Recognition of HosA by a minibinder

The target is the transcriptional regulator HosA from Pseudomonadota.

Target sequence: MMAIPTNTTDRDDFQLGAFFPYKVRVFGTAVSAAVSSVYRERYGLSVSEWRTMAILGRNQALSASEIVERSSMDKVNVSRAVQSLRKKELLRRDIDGEDRRKSVLRLTAEGLRIFYDVIPLVRDVEAALTANLSEEEQTLLMTLMEKVQHNAEALVGELGANTQDNEPN

Starting binder sequence: SSAEDAEALAQELQSLFLEIFKQIMAGDGGASNEQIERGLRRFARLAEEFARRFPDDRASQRRFRKQFRNLRRIFERRKRAQ

Every structure and effect described here comes from computational prediction, not from measurement.

The first design mutates binder Ile74 to Arg and is predicted to bind more weakly than the start. Ile74, in helix 3, rests against target Asp124, whereas the mutant cannot be placed reliably. Arginine complements aspartate in charge, but binder Arg73 and Arg77 already pair with this one, so another long, positive side chain may crowd them. The starting sequence remains the working design.

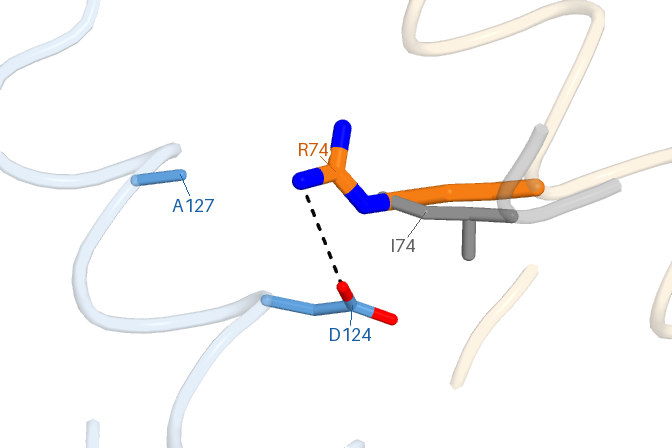
Ile74 to Arg near target Asp124 and Ala127, with the old side chain gray, the new one orange and target residues blue. Each close-up shows one of several predicted models, with close polar atoms joined by dashes; some don't hold up in repeat predictions, and the text doesn't count them.

With Arg73 to His and Arg77 to Met, predicted affinity decreases. Both helix 3 arginines form salt bridges with target Asp124, and without them no dependable complex emerges. Methionine is neutral and histidine mostly so, which suggests lost charge pairing as the cause. Both arginines stay.

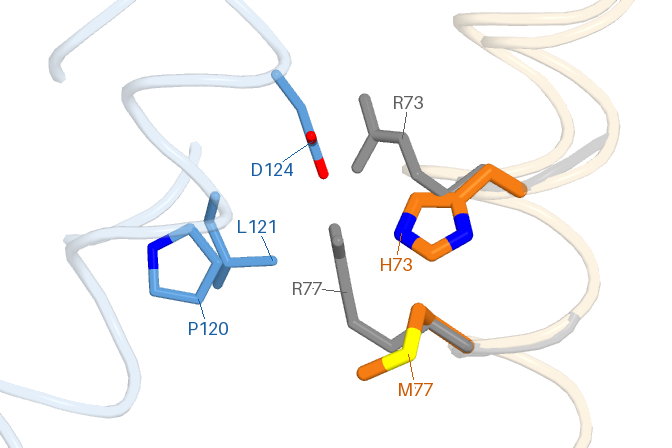
Arg73 to His and Arg77 to Met, overlaid on the earlier design's pose, with target Pro120, Leu121 and Asp124.

A design combining Arg63 to Asn and Asn70 to Leu, both in helix 3, is predicted to bind more tightly. Asn63 keeps the contact with target Asn132 and adds a hydrogen bond to its backbone. Position 70, previously without a steady partner, now covers target Ala127 and Ala128, whose methyl groups suit leucine. Nearby, binder Lys66 gains contact with target Ala131 and a hydrogen bond to the Leu133 backbone, while binder Gln67 loses its bond to the Ala131 backbone. Either mutation could be responsible, and both enter the working design.

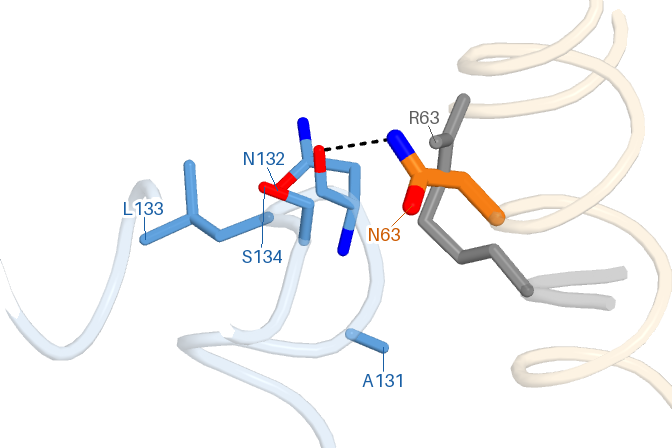
Arg63 to Asn beside target Ala131, Asn132, Leu133 and Ser134.

Predicted affinity decreases when Phe21, in the binder's helix 1, becomes Ile. The ring spans target Asp124, Val125 and Ala128, but isoleucine reaches only Ala128, and binder Met25 shifts from target Leu121 to Val125. Both side chains are hydrophobic, so the ring's breadth probably matters. Phe21 is retained.

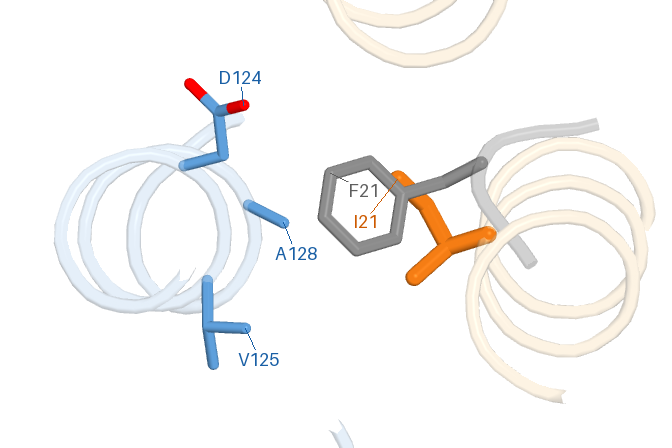
Phe21 to Ile with target Asp124, Val125 and Ala128.

Phe21 to Arg together with Gly27 to Trp gives a design predicted to bind far more weakly, and it is set aside. Beforehand, Phe21 covers its patch on the target helix and Gly27, in a binder loop, grazes target Arg42. Afterward, the binder's placement is uncertain. A charge over target Val125 and Ala128 may be costly, as may bulk in the loop.

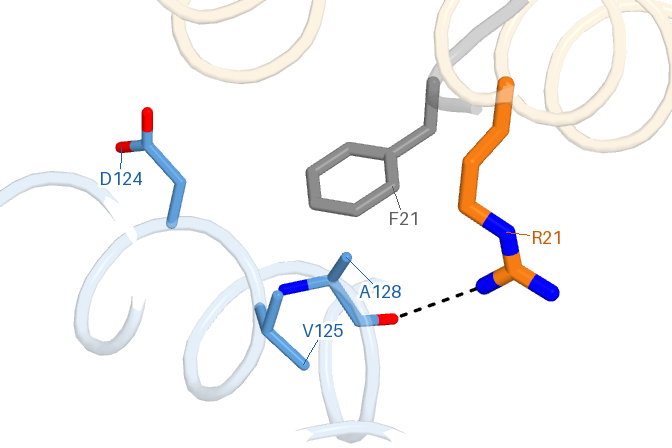
Phe21 to Arg with target Asp124, Val125 and Ala128.

Mutating Asp5 to Glu and Gln14 to Asn in helix 1 leaves predicted affinity about the same. Neither acid at position 5 makes lasting contact with the target, and either amide at 14 only brushes target Asn132. These conservative mutations are not carried forward.

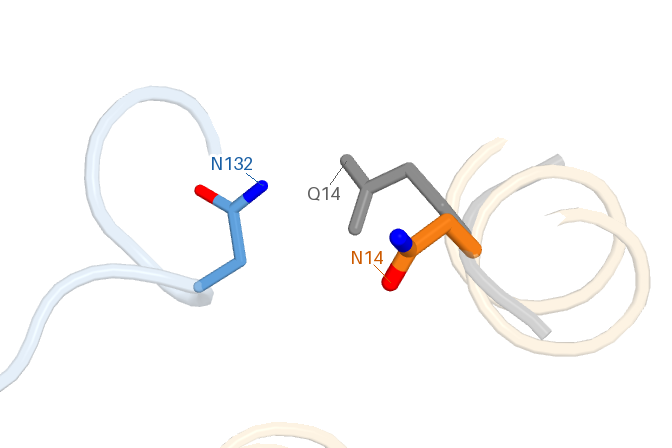
Gln14 to Asn beside target Asn132.

Pairing Gln14 to Asn with Glu34 to Ala also makes little difference to predicted affinity. Asn14 again skims target Asn132, while position 34, in helix 2, has no steady target partner before or after. The working design is unchanged.

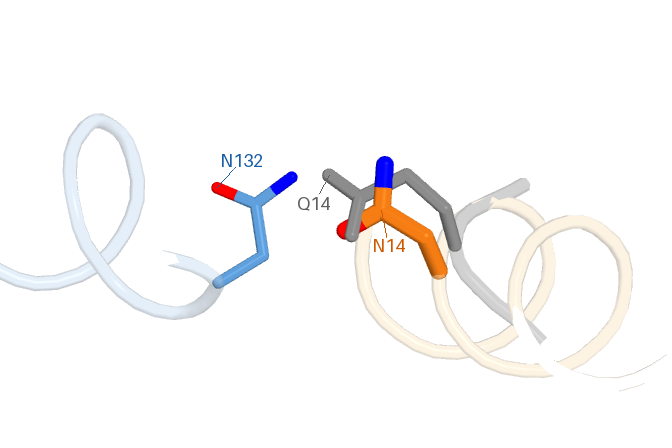
Target Asn132 and the binder mutation Gln14 to Asn.

With Phe17 to Ile and Leu70 to Ile, predicted affinity decreases sharply. Binder Phe17 lies against target Ala128 and Ala131, and binder Leu70 against Ala127 and Ala128, but the mutant has no trustworthy bound arrangement. Isoleucine branches close to the backbone and may fit these small residues poorly from one or both positions. Neither mutation is kept.

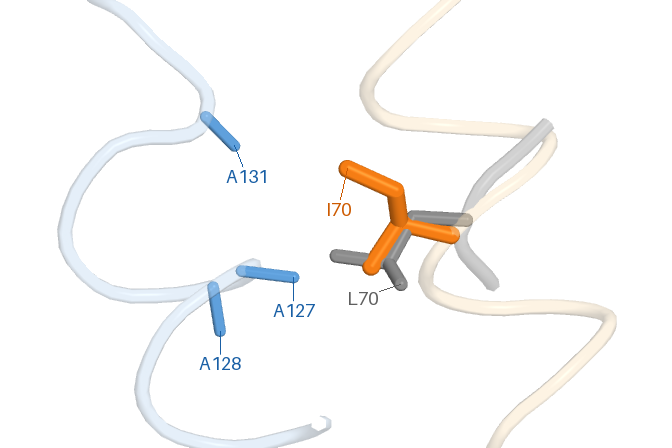
Leu70 to Ile near target Ala127, Ala128 and Ala131.

Changing Gly27 to Pro yields a design predicted to bind more tightly. Where glycine hardly reaches target Arg42, the proline ring sits against it. Proline also restricts the backbone, so it may steady the loop as well as add contact surface. Pro27 joins the working design.

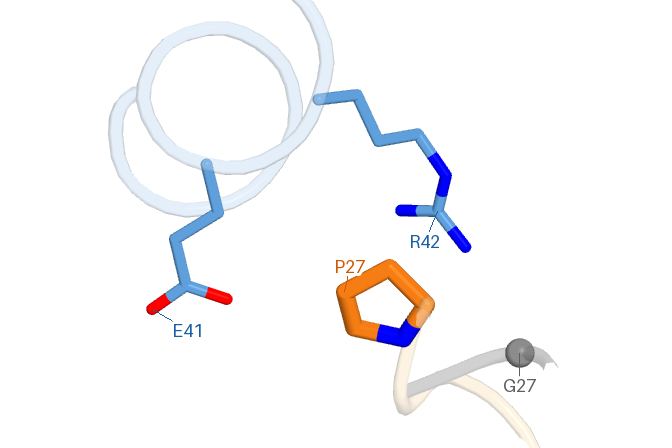
Gly27 to Pro with target Glu41 and Arg42.

Predicted affinity is essentially unchanged by Phe17 to Trp with Asn63 to Lys. Trp17 covers the same target alanines as phenylalanine. Lys63 keeps the backbone bond to target Asn132, adds one to its side chain and touches Leu133, and binder Gln67 regains its bond to target Ala131. However, binder Lys66 loses target Ala131 and Leu133, and binder Leu70 loses Ala128. The gains and losses may cancel, and the pair is not adopted.

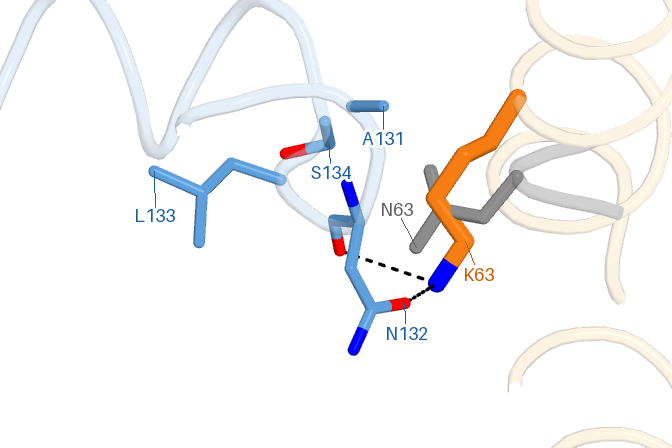
Asn63 to Lys beside target Ala131, Asn132, Leu133 and Ser134.

On mutation of Gln14 to Phe, predicted affinity increases. In the working design the glutamine contacts only target Asn132, whereas the ring lies across both Ala131 and Asn132. Binder Gln67 also recovers its hydrogen bond to the Ala131 backbone. A broad nonpolar face plausibly covers this target loop better than either amide, and Phe14 is carried forward.

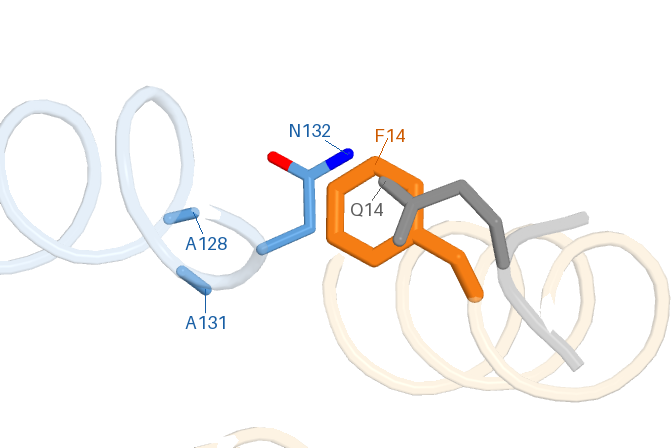
Gln14 to Phe near target Ala128, Ala131 and Asn132.

A design with Phe17 to Asp and Lys66 to Glu is predicted to bind much more weakly and is dropped. No reliable complex is found, so the explanation rests on the old contacts. Aspartate would put a charge where the ring covers target Ala128 and Ala131, and glutamate cannot donate the hydrogen bond that lysine gives to the target's Leu133 backbone.

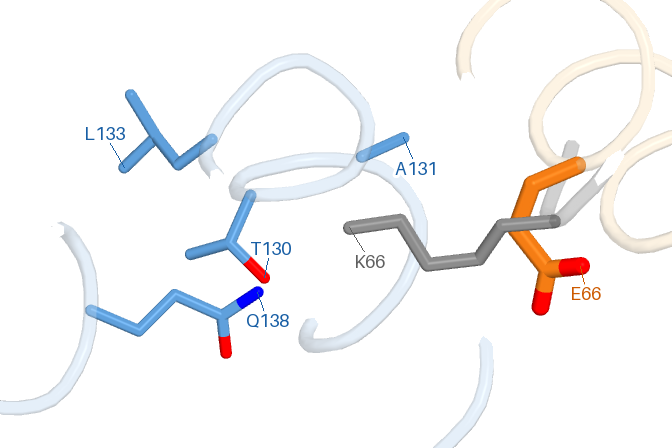
Lys66 to Glu with target Thr130, Ala131, Leu133 and Gln138.

When Ala59 to Gln accompanies Ile74 to Ser in helix 3, predicted affinity increases. Gln59 reaches target Ser134, where alanine has no steady contact. Ser74 replaces nonpolar contact with target Asp124 by a hydrogen bond, a natural match for a carboxylate. Binder Leu70 now also meets Asp124, and binder Arg77 meets target Pro120. A small donor may fit where arginine does not, although the benefit cannot be assigned to serine alone. Both mutations enter the working design.

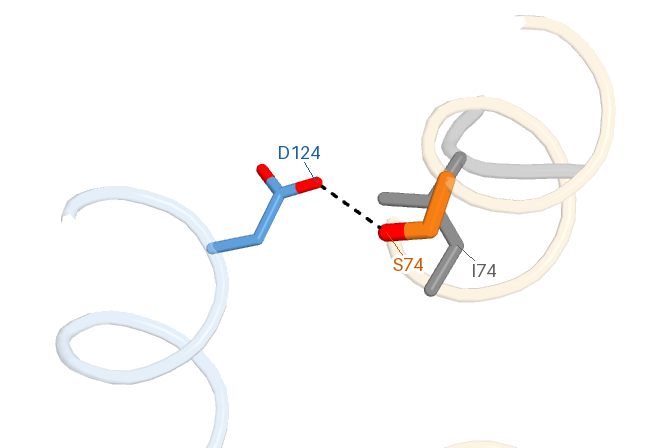
Ile74 to Ser beside target Asp124.

Combining Phe14 to Asn with Asn63 to Val produces a design predicted to bind more weakly. Asn14 gives up target Ala131 and scarcely meets Asn132. Val63 touches target Asn132 and Ser134, but its side chain cannot make the hydrogen bond to the Asn132 backbone. Either loss could matter, and Phe14 and Asn63 stay.

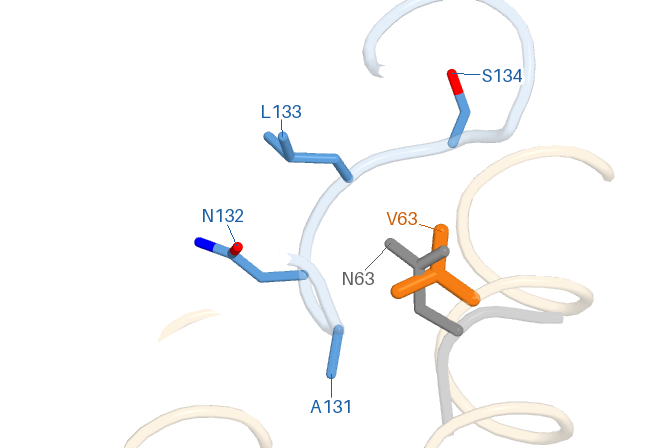
Asn63 to Val beside target Ala131, Asn132, Leu133 and Ser134.

For Phe14 to Ser with Lys66 to Trp, predicted affinity decreases greatly. Serine loses the ring's contacts with target Ala131 and Asn132. Tryptophan still touches Ala131 but lacks lysine's bond to the target's Leu133 backbone. The hold on this loop appears to loosen from both binder helices at once, and the design is discarded.

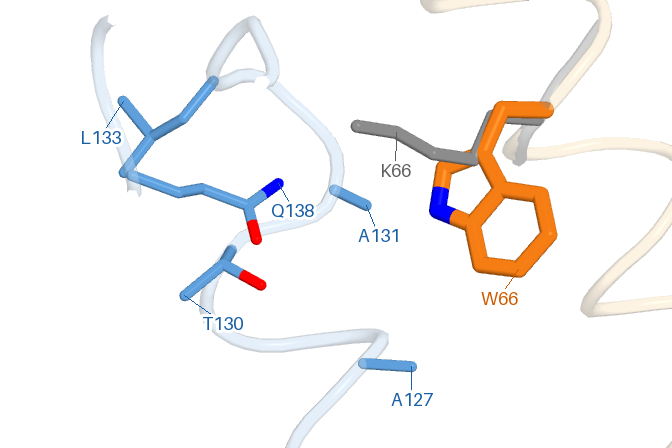
Lys66 to Trp with target Ala127, Thr130, Ala131, Leu133 and Gln138.

Arg77 to Met, now made alone, causes a large decrease in predicted affinity. Methionine preserves the contact with target Pro120 but not the salt bridge to Asp124. This points to the charged tip as the important part of Arg77, which is retained.

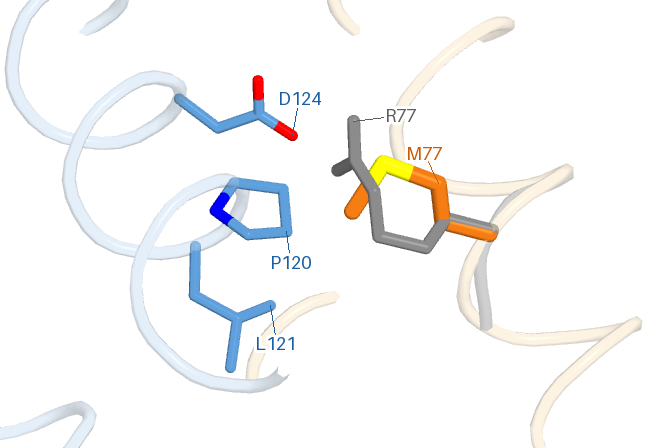
Arg77 to Met near target Pro120, Leu121 and Asp124.

After mutation of Gln67 to Ile in helix 3, the design is predicted to bind more weakly. Isoleucine still leans on target Ala131 but makes no hydrogen bond to its backbone, and binder Phe14 loses contact with that alanine too. The amide may help align the neighboring packing, and Gln67 stays.

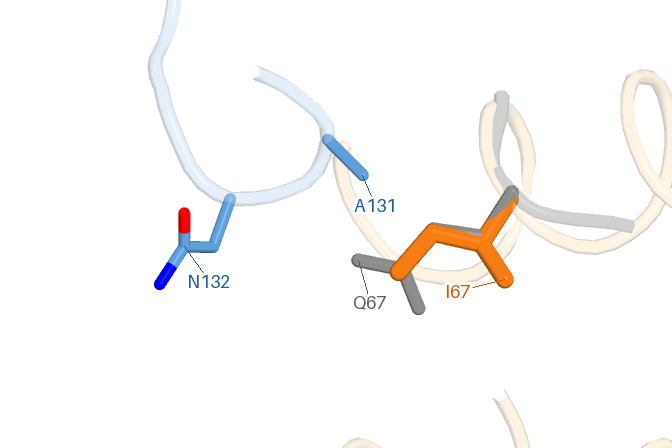
Gln67 to Ile with target Ala131 and Asn132.

The best design overall carries Gln14 to Phe, Gly27 to Pro, Ala59 to Gln, Arg63 to Asn, Asn70 to Leu and Ile74 to Ser. It is predicted to bind far more tightly than the start, with a confidently modelled interface.

Final binder sequence: SSAEDAEALAQELFSLFLEIFKQIMAPDGGASNEQIERGLRRFARLAEEFARRFPDDRQSQRNFRKQFRLLRRSFERRKRAQ

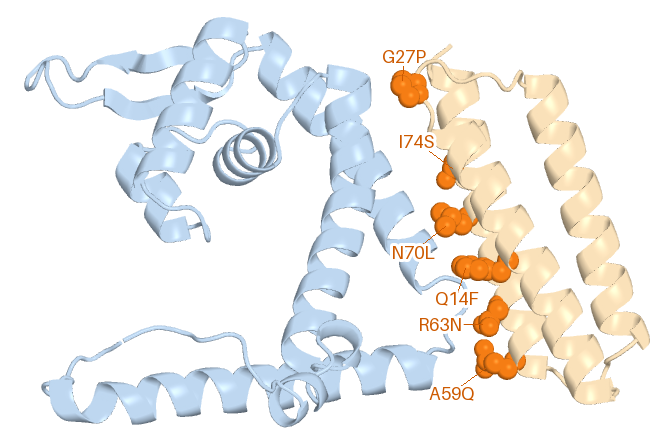
The final complex, with the target pale blue, the binder pale orange and side chains that differ from the start as orange spheres.

Against HosA, the predictions favor broad nonpolar side chains over the surface formed by target Val125, Ala127, Ala128 and Ala131. The binder supplies these with aromatic rings at 14, 17 and 21 and leucine at 70. Around target Asp124, they favor arginine at binder position 77, accompanied by Arg73 and a small hydrogen bond donor at 74, although the support for those two comes from paired mutations.

Along the target loop from Ala131 to Ser134, the favored binder residues are Asn63, Lys66 and Gln67, which hydrogen bond to the backbone, with Gln59 alongside. Proline at binder position 27 suits target Arg42. The predictions argue against isoleucine or charged residues in place of the rings at 17 and 21, arginine at 74, and nonpolar replacements that keep a contact while sacrificing a salt bridge or a hydrogen bond to the target backbone.